The target is the lysozyme inhibitor LprI N-terminal domain-containing protein from Enterousia.

Target sequence: MKKLITIFLLVLPISTYAENLLNYKTDIEKCDEQFEQDMDGNLTSAEMIAATDSQVICYESVAHKIIDKYYSKQSETMKNNLRESIIAYKKTANDMYNPDRCYNECGNLTALMAYSPILDFIKNYIEHLTNAINSDF

Starting minibinder sequence: SKVEMLKEYIRLNSGKFAAKMVIQFPKEDLNKEEAIEVLEFLRENDKQLGDEEALALAEKALKNYQ

Co-folded model of the target and the binder:
Amino acid sequence: MKKLITIFLLVLPISTYAENLLNYKTDIEKCDEQFEQDMDGNLTSAEMIAATDSQVICYESVAHKIIDKYYSKQSETMKNNLRESIIAYKKTANDMYNPDRCYNECGNLTALMAYSPILDFIKNYIEHLTNAINSDF
Amino acid sequence: SKVEMLKEYIRLNSGKFAAKMVIQFPKEDLNKEEAIEVLEFLRENDKQLGDEEALALAEKALKNYQ
């Protein structure tokens, strides 16, 4: 019991501390690992698009967890504004890569083009959200 | 065009998963000449980045068009 508790305490604080310091990076890495698994094997283009959509949903979940956990004491109006920034950018990205660039001839290529900037936005947005929390003076 | 959109995608994205996507879309959406053009662009881009796994995928895909 005492030897097991001592080993457990040493591992627990290190693991908990590291996860708290790098929580968004670890969570994003898990999203990327899920995407890697989803992309394993022989896929159609439609299945690959579905994998990218799942990756976006995973990134959004990370951002929502940060808002819920670290902005919990803010007004619901402020928290909704933070969530709506992601929604607004997804619309903007889809509009930038919509069929007008291909005159409705691109098919799934428009969706493919839009997911990369959406993922980049959410990842950078998460970084900004966490930096604002860590700016204690 | 589809060719130019795929080239733009290649410029913005790298790695083996980006390569898998680029390889699959030409098979479904492009004629032979267009597909070869995209895959040659992918190969050159991956070679310049030093991405050995993506480069191998591009080279394997090009062999199927011999």
């Amino acid at each position: 019991m005492k030897k097991l508790i001592t080993i457990f305490l040493l591992v627990l604080p290190i693991s908990t501390y590291a996860e708290n310091l790098l929580n968004y990076k670890t969570d994003i890495e898990k999203c990327d690992e899920q995407f890697e698994q989803d992309m394993d094997g022989n896929l159609t283009s439609a299945e690959m698009i579905a994998a990218t959509d799942s990756q976006v949903i995973c990134y959004e979940s990370v951002a929502h967890k940060i808002i819920d956990k670290y902005y919990s004491k803010q007004s619901e109006t402020m928290k909704n504004n933070l969530r709506e920034s992601i929604i607004a950018y997804k619309k903007t990205a889809n509009d930038m890569y919509n069929p007008d660039r291909c005159y409705n001839e691109c098919g799934n290529l428009t969706a493919l083009m839009a997911y990369s900037p959406i993922l980049d936005f959410i990842k950078n947005y998460i970084e900004h959200l966490t930096n604002a929390i860590n700016s204690d003076f | 065009s589809k060719v130019e959109m795929l080239k733009e995608y290649i410029r913005l994205n790298s790695g083996k998963f980006a390569a898998k996507m680029v390889i699959q879309f030409p098979k479904e959406d492009l004629n032979k000449e267009e597909a070869i053009e995209v895959l040659e662009f992918l190969r050159e881009n991956d070679k310049q980045l030093g991405d050995e796994e993506a480069l191998a995928l591009a080279e394997k895909a090009l062999k199927n068009y011999q």

Every structure and binding outcome here comes from prediction rather than measurement.

Step 1 applies Leu12Val+Met21Ile+Phe25Arg to the starting binder, the initial running best. Leu12 grazes target Tyr97, Met21 contacts target Phe35, Met39, Met48, Thr52 and Leu112, and Phe25 contacts target Ser45, Ile49, Asn108, Leu109 and Leu112. The variant is predicted to be a much weaker binder. No reliable pose emerges, possibly because arginine brings charge into a largely nonpolar site.

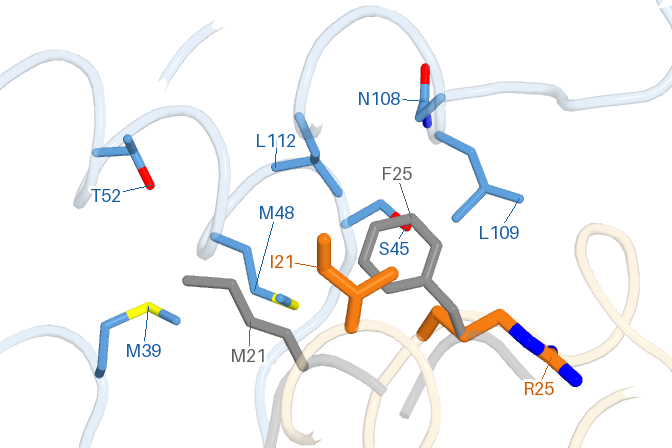
Met21Ile+Phe25Arg, with old side chains gray, new ones orange and target residues, including Met48, Leu109 and Leu112, blue. The close-ups each come from a single predicted structure, whose polar contacts are dashed; the discussion ignores those that don't recur across predictions.

Step 2 tests Lys20Leu+Gln24Ile+Phe25Gln. Besides the Phe25 site, this involves Lys20, which hydrogen-bonds to the target backbone at Met39 and Gly41, and Gln24, which lies against target Thr44, Ser45 and Met48. The modelled binder greatly underperforms the running best. Its placement is uncertain, and losing both the lysine's hydrogen bonds and the aromatic ring may be responsible.

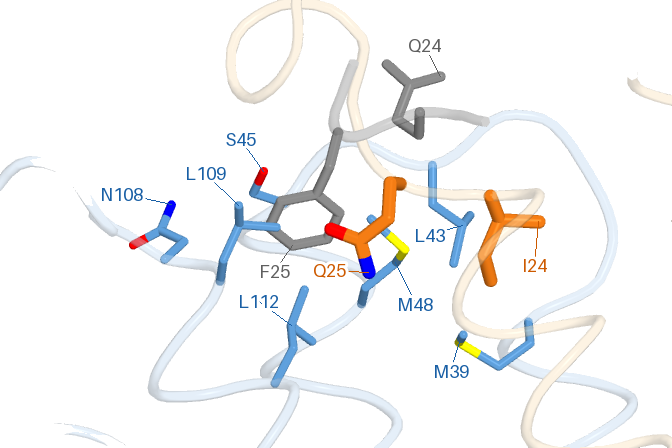
Gln24Ile+Phe25Gln near target Ser45, Met48 and Leu109.

Step 3 introduces Leu6Phe+Leu12Met+Asn13Asp. Leu6 touches target Leu109, and Asn13, in the loop after the peripheral Leu12, hydrogen-bonds to target Ser116. Predicted binding trails that of the running best by a wide margin. Without a dependable pose, crowding by phenylalanine and the new charge on aspartate remain only possible causes.

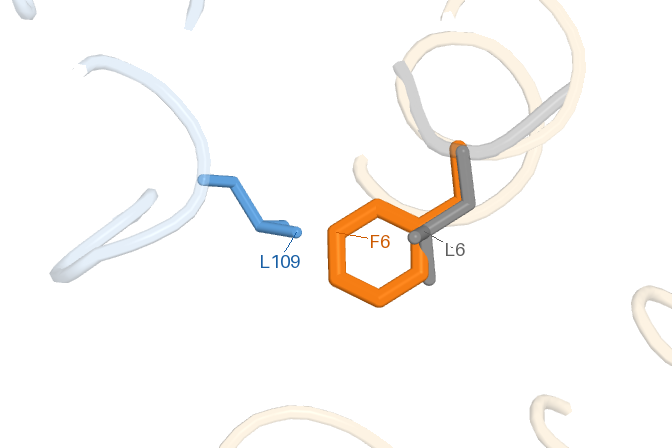
Leu6Phe beside target Leu109, superimposed on the earlier design's pose.

Step 4 makes Lys2Ile+Tyr9Ile+Leu12Asn in the binder's first helix. Lys2 hydrogen-bonds to the backbone of target Glu105 and touches Cys106 and Leu109, while Tyr9 rests on target Leu112 and Met113. Computed binding goes down sharply. No convincing complex forms, perhaps because isoleucine supplies neither the lysine's amino group nor the tyrosine's broad face.

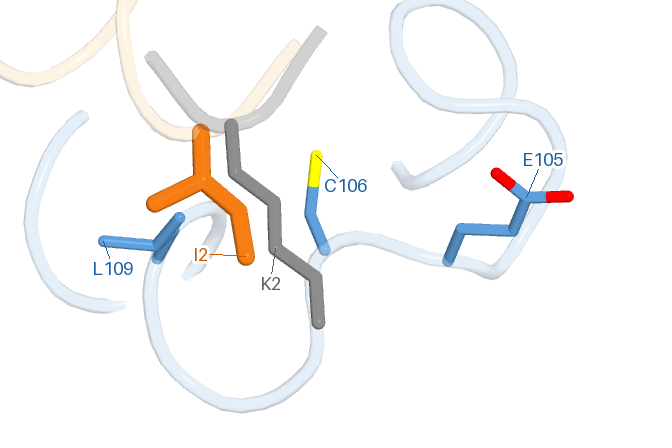
Lys2Ile near target Glu105, Cys106 and Leu109, superimposed on the earlier design's pose.

Step 5 combines Lys20Val+Met21Trp+Glu28Gln. Lys20 and Met21 both engage target Met39, and Glu28 hydrogen-bonds to the backbone and side chain of target Ser45. Against the running best, predicted binding is judged far worse. The pose is unresolved; tryptophan may be too bulky here, and valine cannot replace the lysine's hydrogen bonds.

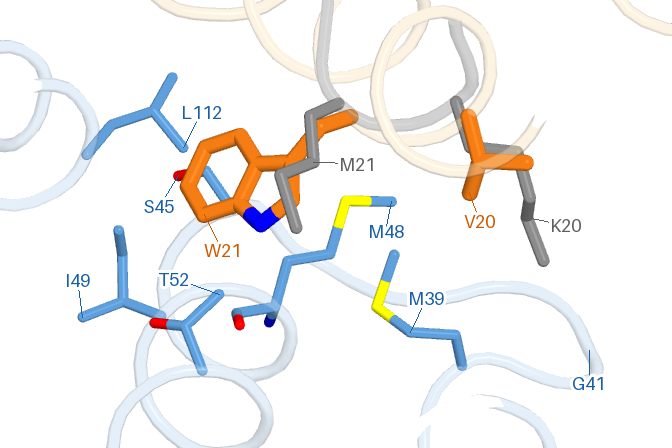
Lys20Val+Met21Trp near target Met39, Gly41 and Met48, superimposed on the earlier design's pose.

Step 6 brings in Asn13Gly+Lys20Arg+Gln24Met, replacing polar residues that meet target Ser116, Gly41 and Ser45, respectively. The combination is predicted to strongly disfavor binding. No trustworthy contacts are available to explain this, although glycine may loosen the loop and arginine donates hydrogen bonds with a different geometry from lysine.

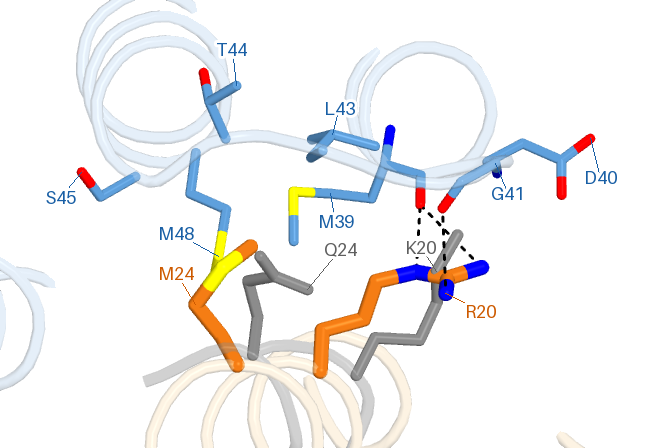
Lys20Arg+Gln24Met near target Met39, Gly41, Thr44 and Met48.

Step 7 tests Leu6Met+Tyr9His+Lys20Leu. Leu6 and Tyr9 together cover target Leu109, Leu112 and Met113, while Lys20 bonds to the target backbone. The variant is expected to be a much weaker binder than the running best. It cannot be placed reliably, and the smaller, more polar histidine may cover this hydrophobic patch poorly.

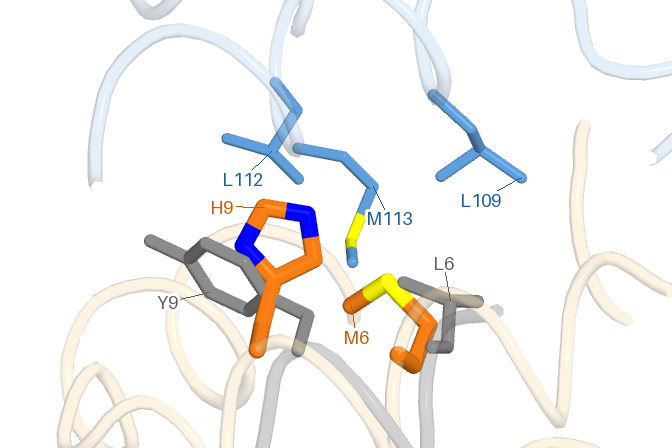
Leu6Met+Tyr9His near target Leu109, Leu112 and Met113, superimposed on the earlier design's pose.

Step 8 introduces Leu12Lys+Met21Arg+Ile23Val. Leu12 is marginal and Ile23 has no stable target contact, whereas Met21 sits among target Phe35, Met39, Met48 and Leu112. The modelled binder underperforms the running best. Its pose is uncertain, and arginine's charge among those nonpolar side chains is a plausible cause.

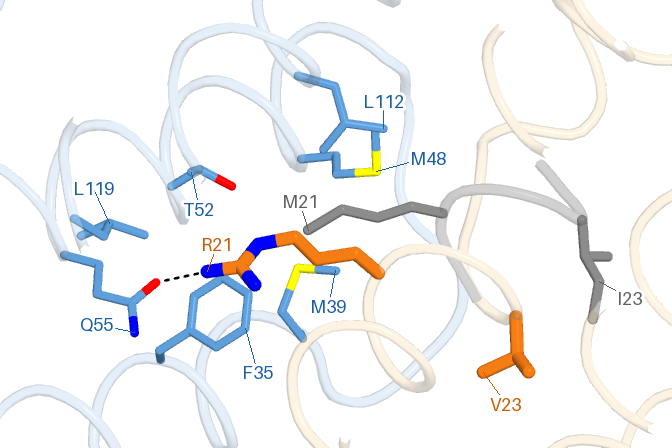
Met21Arg+Ile23Val with target Phe35, Met39, Met48 and Leu112.

Step 9 makes Met5Lys+Lys20Arg+Phe25Leu. Met5 lies against target Cys102, Cys106, Leu109 and Met113, Phe25 shares that leucine, and Lys20 reaches target Met39 and Gly41. Predicted binding falls far behind that of the running best. No clear pose results, possibly because Lys5 would bury a charge and Leu25 fills less space than the ring.

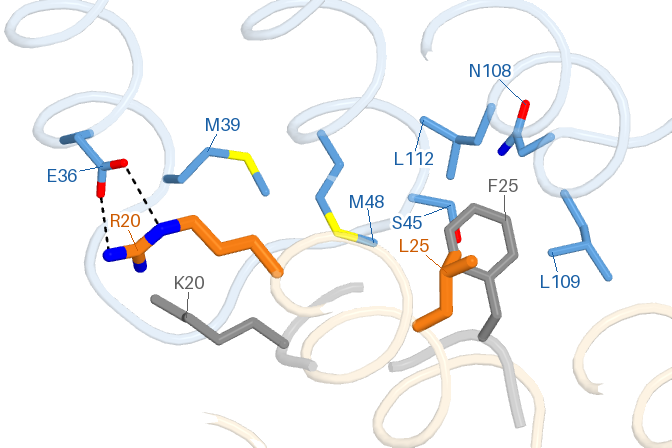
Lys20Arg+Phe25Leu near target Met39, Ser45, Leu109 and Leu112.

Step 10 applies Met21Val+Asp46Ala+Asn64Glu. Of the replaced residues, only Met21 consistently touches the target, in the nonpolar site around Met48. Computed binding stays about the same, and the starting design remains the running best. Val21 keeps only the contact with target Met48, while binder Gln24 gains one with target Leu43. Position 21 appears to tolerate a smaller hydrophobic residue.

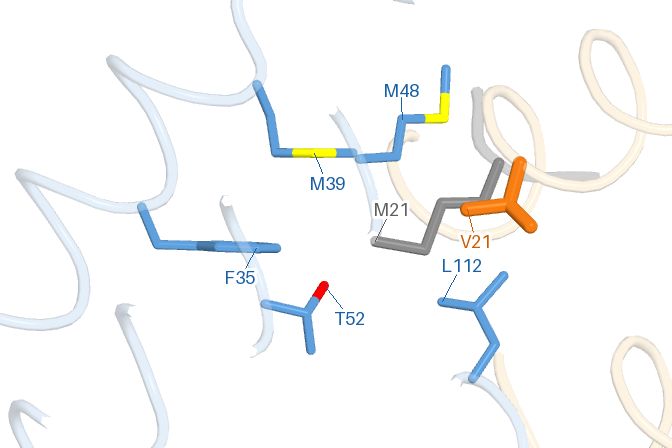
Met21Val with target Phe35, Met39, Met48, Thr52 and Leu112.

Step 11 combines Met5Ile+Tyr9Trp+Lys16Gly. Met5 and Tyr9 both touch target Met113, and Lys16 has no regular partner on the target. Predicted binding is judged far worse than that of the running best. The complex is poorly defined; the reshaped hydrophobic residues may fit badly, or glycine may destabilize the binder's second helix.

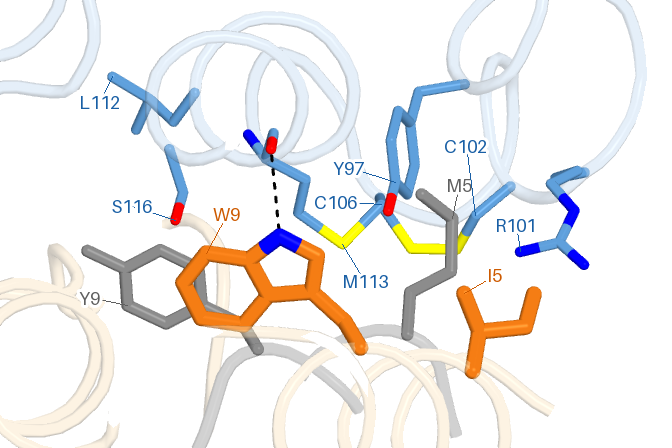
Met5Ile+Tyr9Trp near target Cys102, Cys106, Leu112 and Met113.

Step 12 tests Phe17Leu+Asn45His+Asn64Glu. Phe17 rests on target Phe35, Glu36 and Met39, while neither asparagine has a lasting target contact. The combination is predicted to favor binding and becomes the running best. Leu17 retains target Phe35 and Glu36, binder Lys20 now lies against target Met39 and Met48, and binder Gln24 hydrogen-bonds to the backbone of target Leu43. The smaller leucine may let its helix settle closer, though its effect is not isolated.

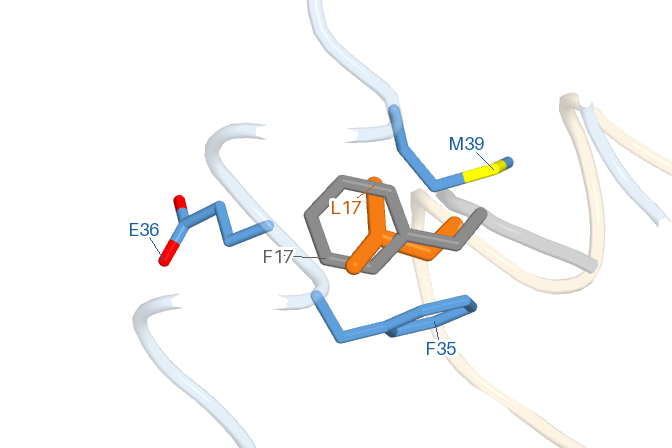
Phe17Leu beside target Phe35, Glu36 and Met39.

Step 13 adds Leu6His+Glu8Leu+Glu28Leu to this design. Leu6 touches target Leu109, Glu8 touches target Met113, and Glu28 hydrogen-bonds to target Ser45. The variant is predicted to be a much weaker binder. It lacks a credible pose, perhaps because Leu28 cannot keep those hydrogen bonds and His6 makes a hydrophobic contact more polar.

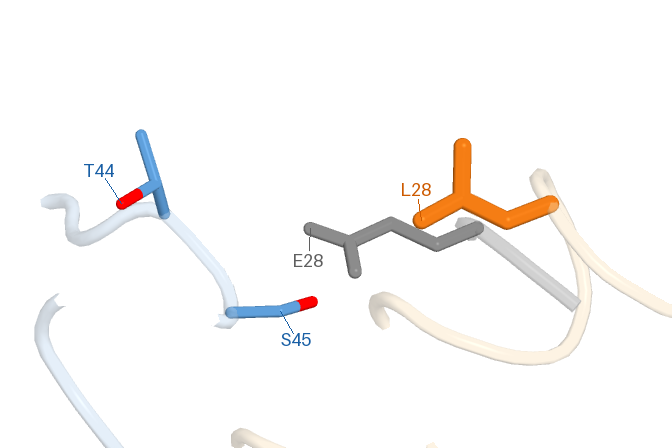
Glu28Leu beside target Thr44 and Ser45.

Step 14 introduces Lys2Glu+Phe25Tyr+Glu28Asp. Lys2 bonds to the backbone of target Glu105, while Phe25 and Glu28 meet at target Ser45. The modelled binder substantially underperforms the running best. Its position is unresolved, leaving repulsion from target Glu105, a buried tyrosine hydroxyl and aspartate's shorter reach as candidate causes.

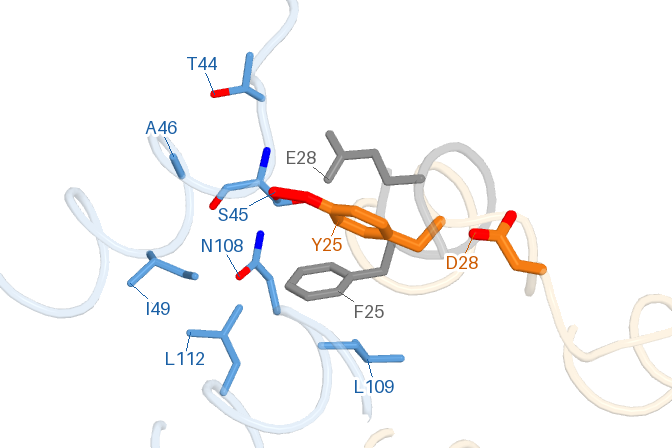
Phe25Tyr+Glu28Asp near target Ser45, Ile49, Asn108 and Leu109.

Step 15 makes Lys2Glu+Leu12Asn+Lys20Leu. Both lysines hydrogen-bond to the target backbone, and Leu12 now brushes target Ser116. Computed binding goes down. In a shifted pose, Glu2 touches only target Leu109, Asn12 has no stable partner, and Leu20 moves to target Phe35 and Glu36. Binder Tyr9 gains a hydrogen bond to target Ser116, but binder Met21 loses target Met39. The lysines' bonds may help hold the original alignment.

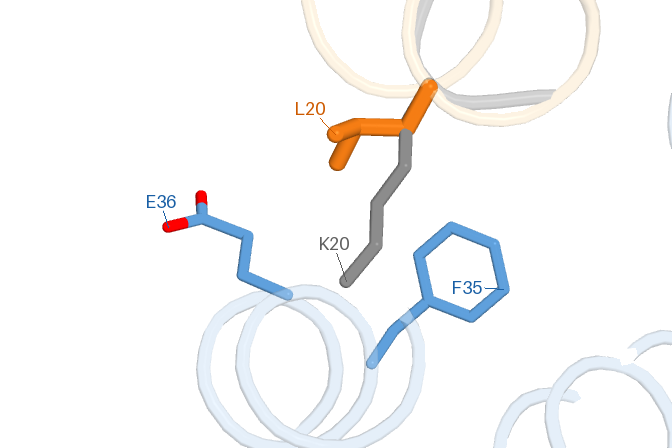
Lys20Leu near target Phe35 and Glu36, with the earlier binder superimposed on the variant's pose.

Step 16 applies Met21Ile+Pro26Ala+Glu44Asp. Met21 here contacts target Phe35, Met39, Met48 and Leu112, while Pro26 and Glu44 have no persistent target contacts. Predicted binding is judged far better, and the variant becomes the running best. Ile21 keeps target Met39, Met48 and Leu112, binder Lys2 adds packing against target Glu105, and binder Gln24 loses its bond to target Leu43. These modest changes do not explain so large a gain. Isoleucine may fit well, or removing proline may regularize the second helix. Because Met21Ile also occurs in step 1, that loss more likely reflects its accompanying mutations.

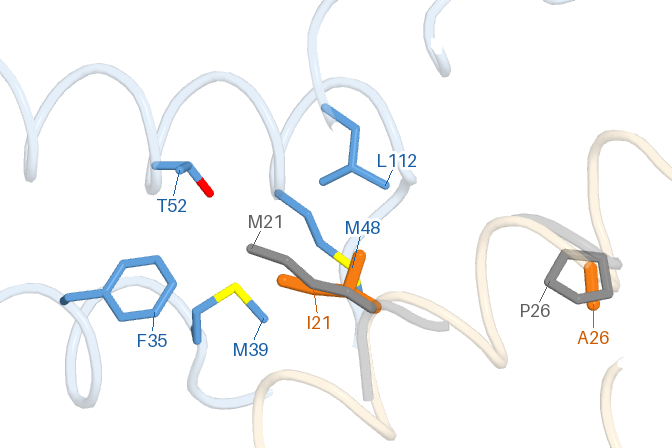
Met21Ile+Pro26Ala with target Phe35, Met39, Met48 and Leu112.

Step 17 combines Lys2Arg+Phe25Tyr+Asp29Gln. Lys2 engages target Glu105, Cys106 and Leu109, Phe25 sits among target Ile49, Leu109 and Leu112, and Asp29 has no consistent contact. The mutations are predicted to strongly disfavor binding. The binder shifts, with Arg2 forming a salt bridge to target Glu105, Tyr25 meeting target Leu109 and Met113, and Gln29 touching that same leucine. Although binder Tyr9 and Lys16 gain contacts, Met5, Leu6 and Glu8 lose some. The added hydroxyl may drive the ring from its site, at a cost that new salt bridges do not repay.

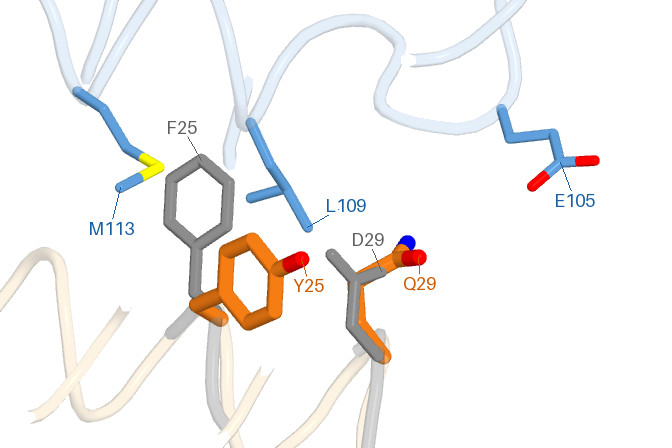
Phe25Tyr+Asp29Gln near target Glu105, Leu109 and Met113, with the earlier binder superimposed on the variant's pose.

The best design overall is that of step 16, carrying Phe17Leu+Asn45His+Asn64Glu from step 12 together with Met21Ile+Pro26Ala+Glu44Asp. Its interface is modelled with confidence, and its predicted binding is far better than that of the starting design.

Final sequence: SKVEMLKEYIRLNSGKLAAKIVIQFAKEDLNKEEAIEVLEFLRDHDKQLGDEEALALAEKALKEYQ

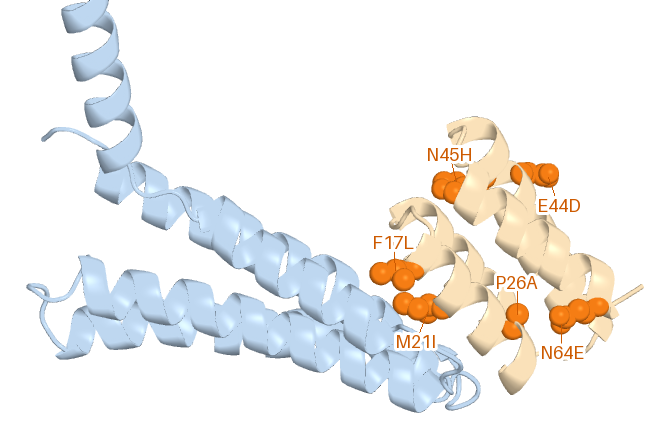
The whole final complex, with the target pale blue, the binder pale orange and side chains that differ from the start as orange spheres.

The predictions favor a binder whose first two helices present a hydrophobic center bordered by hydrogen bonds. On the first helix, Met5, Leu6, Glu8 and Tyr9 cover the target surface around Leu109, Leu112 and Met113. On the second, the preferred set is leucine at 17 against target Phe35, a moderately sized hydrophobic residue such as isoleucine at 21 against target Met48, and phenylalanine at 25 between target Ile49 and Leu109. Alanine in place of proline at 26 may support this helix. At the borders, binder Lys2 and Lys20 donate hydrogen bonds to the target backbone, while Gln24 and Glu28 supply long polar side chains around target Ser45.

Because every step changes several residues, preferences at single positions remain inferences. Every variant that replaces binder Phe25, Lys2, Met5, Leu6, Tyr9, Lys20, Gln24 or Glu28 is predicted to bind less well, even where the substitution is conservative. The predictions therefore favor keeping these residues, avoiding charge or extra bulk in the hydrophobic center, and preserving the established packing over gaining new polar contacts in a shifted pose.